# A nanobody on a helix-turn-helix surface

The surface covered by this nanobody was mostly helical: a patch of aromatic and aliphatic side chains, flanked by charged residues and a short loop. It belonged to a helix-turn-helix protein from Flavobacteriaceae. Nothing here was measured in a laboratory; structures and binding outcomes alike were predictions.

The target sequence: MKVYSREELDLLAIQVGCILRLNRLRLNLSQEDLAQQLGINSTKIGRIERAEHICAWNQLLQLWQKLGIDNSKLFLLKEKSQLLSIISQSYKLEKRLNQDKKDYYSFLTKIVETKYKDL

The starting nanobody: QVQLQESGGGLVQPGGSLRLSCAASGDLSLISAVGWYRQAPGHQRELVAVKRLAYPPKYTESVKGRFTISRDNARKMVYLQMNSLKPEDTAVYYCNARRDLLLLGSSSEYDYWGQGTQVTVSS

Residues were numbered sequentially along each chain, without an antibody numbering scheme. Each mutant was made from the running best, initially the starting nanobody, and compared with it.

## The CDR2 and CDR3 footholds

The first mutant was A54G + L104P. In the binder's CDR2, A54 had rested on target Y104 and hydrogen-bonded through its backbone to target D100; in CDR3, L104 had touched target I54. Predicted binding was reduced, and no reliable pose emerged. Glycine loosens a backbone and proline restricts it, so either loop may have changed shape.

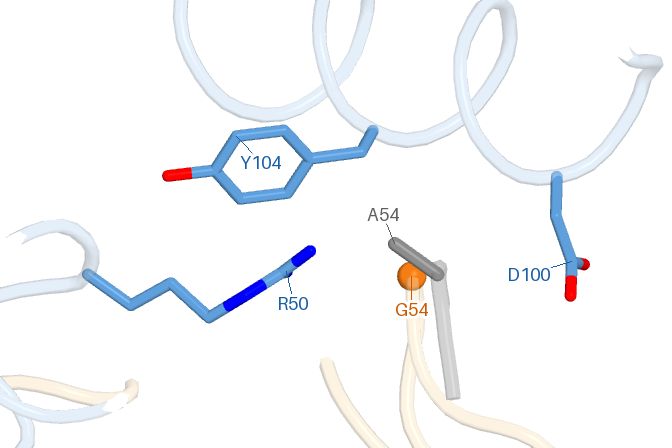
A54G near target R50, D100 and Y104, with the old side chain gray, the new orange and target residues blue. These views use one predicted model apiece and draw its polar contacts as dashes; the description keeps to bonds found in a majority of the models.

R52Y replaced a binder arginine that had formed a salt bridge with target E52. This mutant ranked far worse. Its placement was uncertain, but losing the charge opposite that glutamate was a plausible cause.

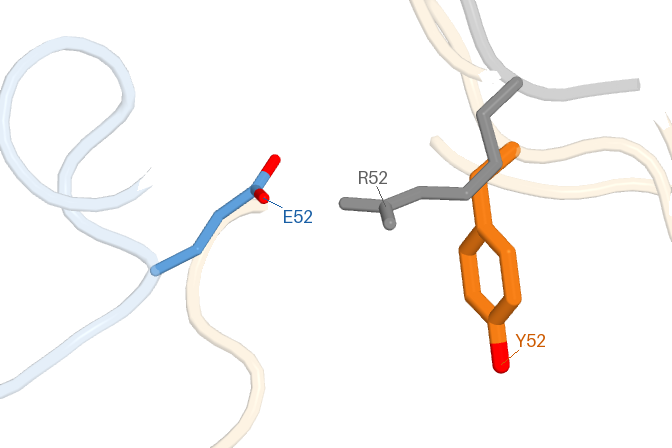
R52Y beside target E52.

In S32N + L103P, the CDR1 serine had touched target F107, and the leucine had reached target D10, A13, I14 and A51. The pair outperformed the start in silico and became the running best. Binder N32 retained target F107, while P103 kept only target A51 of the leucine's partners. The contacts did not explain the gain, though proline may have steadied CDR3.

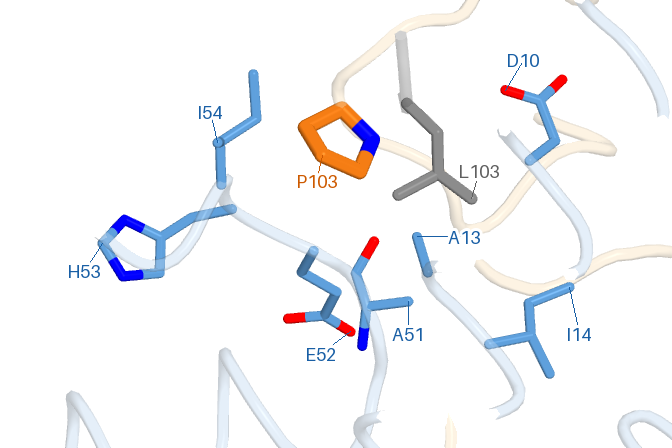
L103P among target D10, A13, I14 and A51 through I54.

## The lysine opposite target D100

Next came K51N + P103N. Binder K51 had made a salt bridge with target D100, and P103 had leaned on target A51. Predicted affinity decreased sharply, with no dependable pose. The missing charge, a looser CDR3 or both could have been responsible.

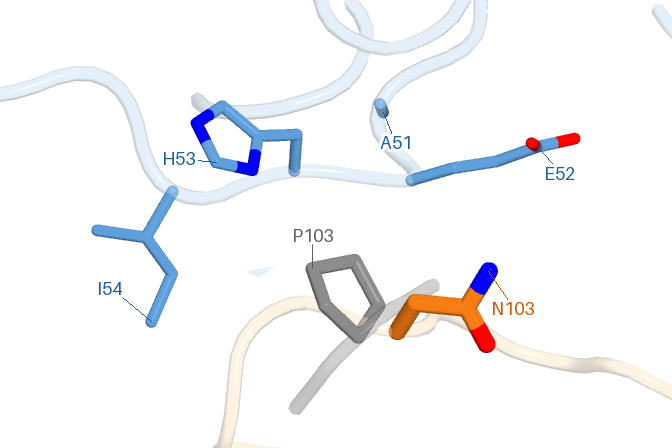
P103N beside target A51, E52, H53 and I54.

K51S + A54K changed that same lysine along with the alanine that met target D100 and Y104. The combination was predicted to diminish binding greatly, and the complex could not be modelled with confidence. A lysine three positions along apparently could not stand in for the original, and may have brought its own strain.

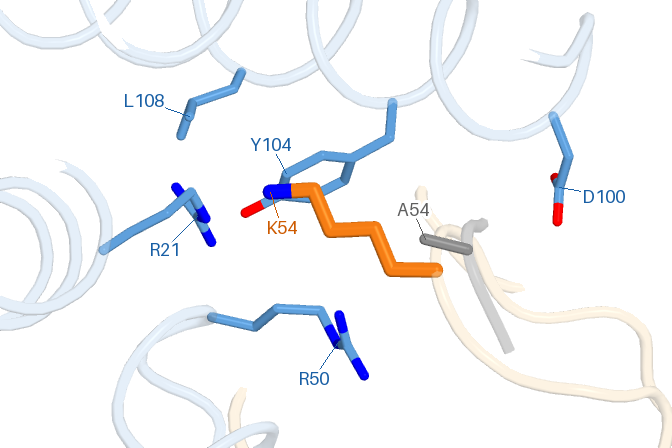
A54K laid onto the earlier design's pose, near target R21, R50, D100, Y104 and L108.

## The leucines of the binding loops

L53Y + L104Y introduced two tyrosines. Binder L53 had nestled against target D103, Y104 and F107, while binder L104 now had a backbone hydrogen bond to target R6 besides touching target I54. The mutant ranked worse. Both tyrosines kept their packing partners, but the R6 bond disappeared, as did the one from binder A54 to target D100. The larger rings may have displaced the backbones.

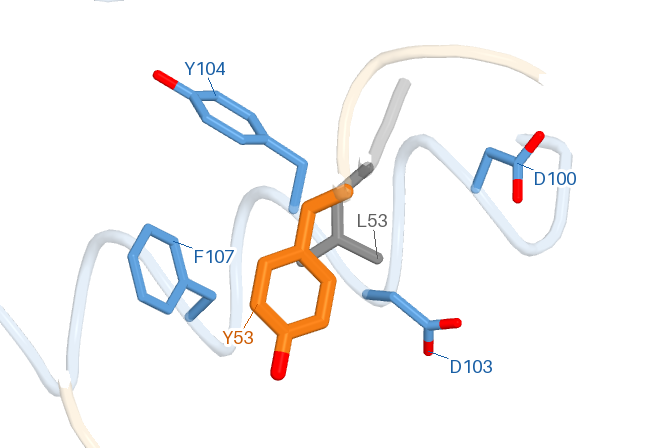
L53Y among target D100, D103, Y104 and F107.

L102T altered a CDR3 leucine lying against target A51. Predicted binding was essentially unchanged, and the running best stayed. The threonine only grazed target D10, suggesting that the leucine's packing had contributed little.

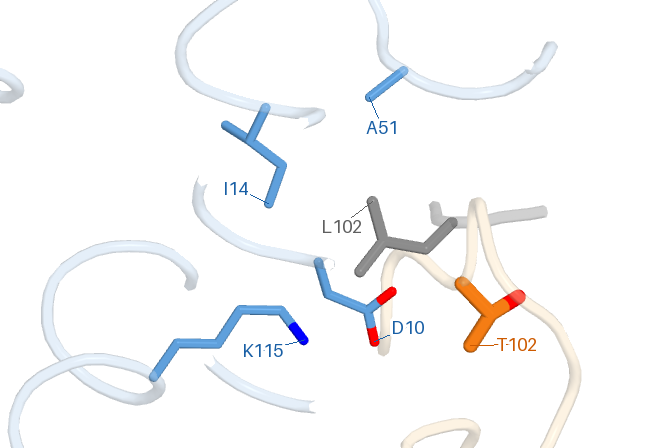
L102T near target D10, I14, A51 and K115.

With L53P + L104F, the substitutions again fell on the leucines facing target D103, Y104 and F107 and target R6 and I54, respectively. This pair underperformed badly in silico and gave no trustworthy pose. Proline could have distorted CDR2, although its effect was inseparable from the phenylalanine's.

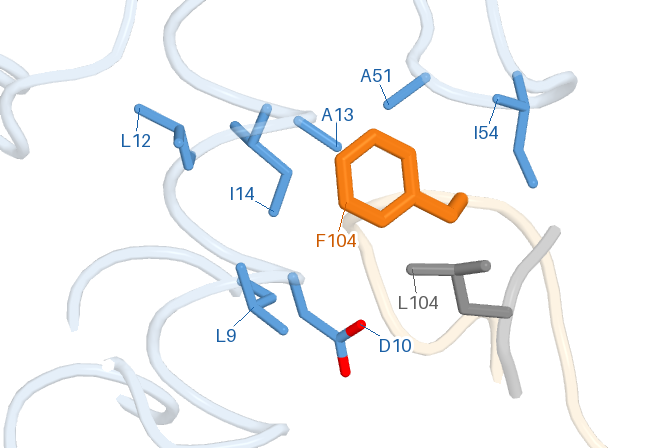
L104F overlaid on the earlier design's pose, with target residues including D10, A13, I14 and I54.

## The edges of the hydrophobic patch

R99Q + D111N neutralized two CDR3 residues, neither of which had touched the target consistently. Predicted affinity increased, and both substitutions were carried forward. Binder Q99 now lay against target F107 and I111, while N111 still had no lasting contact. A neutral side chain may have suited that hydrophobic surface better, but neither substitution was tested alone.

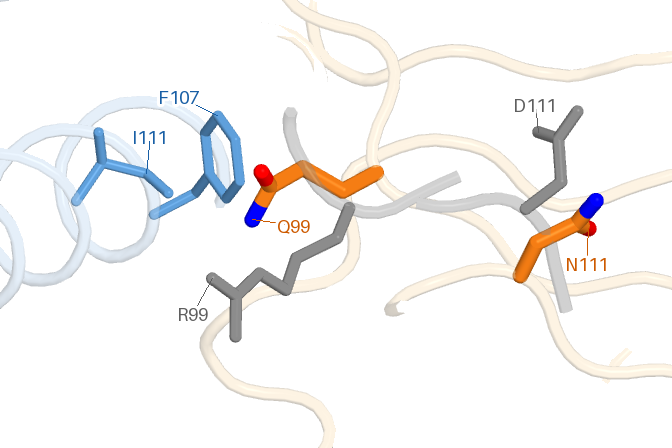
R99Q + D111N with target F107 and I111.

L53R + Y55N exchanged the leucine on target D103, Y104 and F107 and a CDR2 tyrosine that had both packed against and hydrogen-bonded to target R50 and E52. Predicted binding was reduced. Binder R53 kept only target F107, and N55 merely brushed target R50, E52 and D100. Binder A54 lost its bond to target D100, while binder N32 gained one to target E52 and CDR3 contacts shifted. The rearrangement apparently failed to repay what CDR2 had lost.

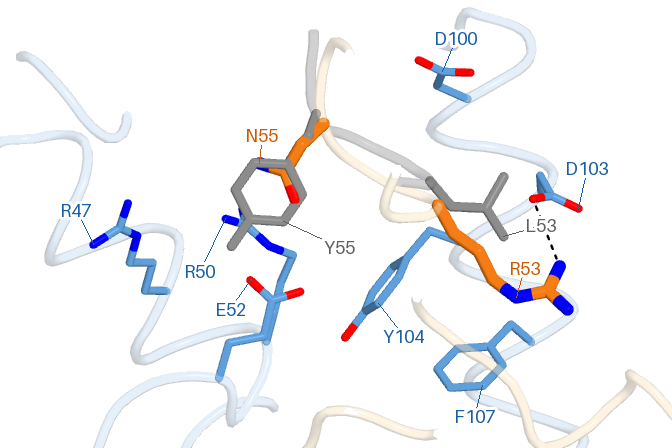
L53R + Y55N with target residues including R50, E52, D100, Y104 and F107.

## CDR2 between target Y104 and R50

In A54F + L104V, the alanine had contacted target D100 and Y104, and the leucine target R6 and I54. The mutant ranked about the same and was not kept. Binder F54 preserved the backbone bond and spread across target E94, K101, Y104 and Y105, but V104 made no stable contact. Binder Y55 let go of target E52, binder L101 left target F107, and the binder's own D100 approached the like-charged target E52. Gains and losses probably cancelled.

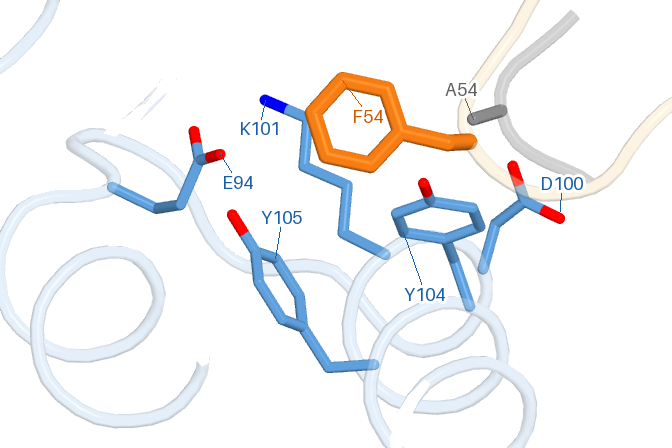
A54F among target E94, D100, K101, Y104 and Y105.

K51Q + Y55A replaced the lysine paired with target D100 and the tyrosine bonded to target R50 and E52. A large decrease in predicted affinity followed, with no credible pose. Every mutant lacking K51 had now fared similarly, which pointed to the salt bridge, although each carried a second substitution.

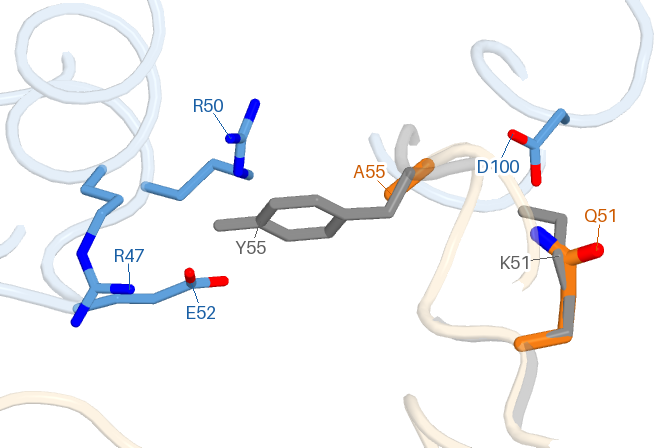
K51Q + Y55A laid onto the earlier design's pose, near target R47, R50, E52 and D100.

A54I + L104E put a branched side chain where alanine had met target D100 and Y104, and an acid where leucine had met target R6 and I54. It ranked far worse, and its binding mode remained unresolved. Bulk alone seemed an unlikely cause, since phenylalanine had fitted at position 54. Branching beside the backbone, or a charge against target I54, was more plausible.

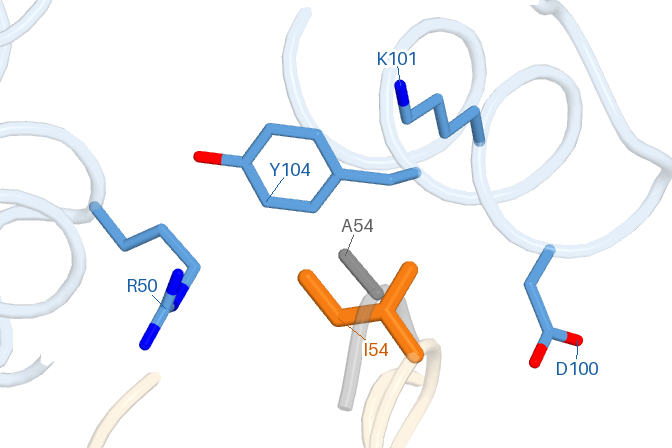
A54I near target R50, D100, K101 and Y104.

L53V + A54N changed neighbors that together had covered target D100, D103, Y104 and F107. Predicted binding was greatly reduced, and no convincing pose was found. Valine may have been too short for the aromatic patch, or asparagine too polar.

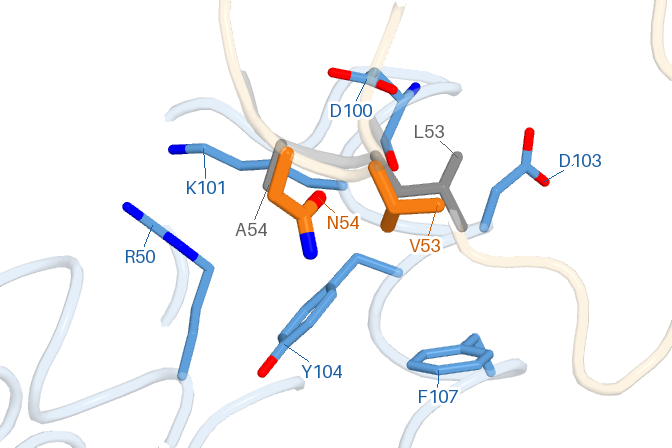
L53V + A54N overlaid on the earlier design's pose, with target residues including D100, D103, Y104 and F107.

Y55A, on its own, removed the ring that had engaged target R50 and E52. It was predicted to boost binding and became the running best. Binder A55 only skimmed target R50 and D100, and Q99 lost contact with target F107, so the contacts offered no clear explanation. The result did isolate K51Q as the damaging addition in K51Q + Y55A.

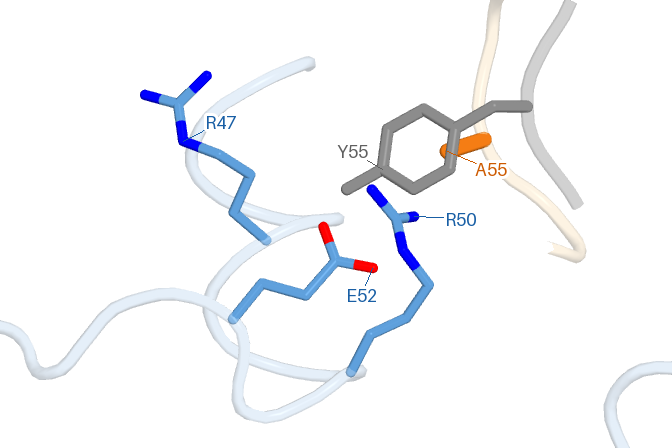
Y55A near target R47, R50 and E52.

## The whole interface

The overall best design carried S32N + Y55A + R99Q + L103P + D111N and ranked far better than the start, with a confidently modelled interface.

Its sequence: QVQLQESGGGLVQPGGSLRLSCAASGDLSLINAVGWYRQAPGHQRELVAVKRLAAPPKYTESVKGRFTISRDNARKMVYLQMNSLKPEDTAVYYCNARQDLLPLGSSSEYNYWGQGTQVTVSS

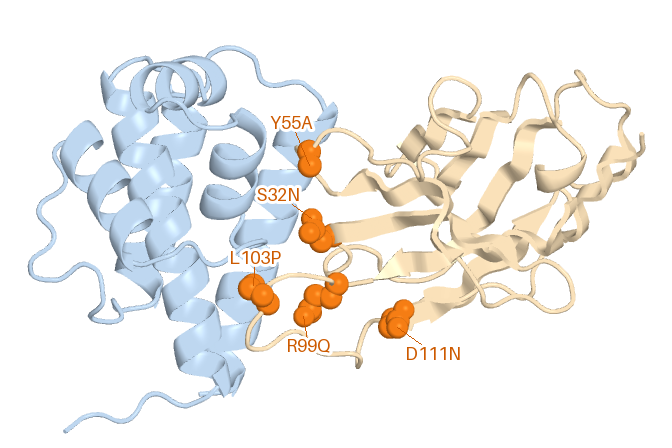
The final complex, with the target pale blue, the binder pale orange and side chains differing from the start as orange spheres.

The predictions favored a binder anchored through CDR2: lysine at 51 against target D100, leucine at 53 on target D103, Y104 and F107, and alanine at 54, its backbone bonded to target R50 and D100. They preferred alanine to tyrosine at 55, and arginine to tyrosine at 52, although that arginine's salt bridge was absent from the final model.

Around this core, binder L30, N32, Q99 and L101 covered target F107 and I111 with uncharged side chains, and framework N73 hydrogen-bonded to target D103. Binder L102 and P103 lay along the target loop from A51 to I54, with threonine tolerated at 102.

The predictions argued most clearly against giving up the positive side chains at binder positions 51 and 52. With less certainty, because those substitutions came in pairs, they also disfavored replacing L53, putting glycine, isoleucine, lysine or asparagine at 54, and putting proline, an aromatic ring or an acid at 104.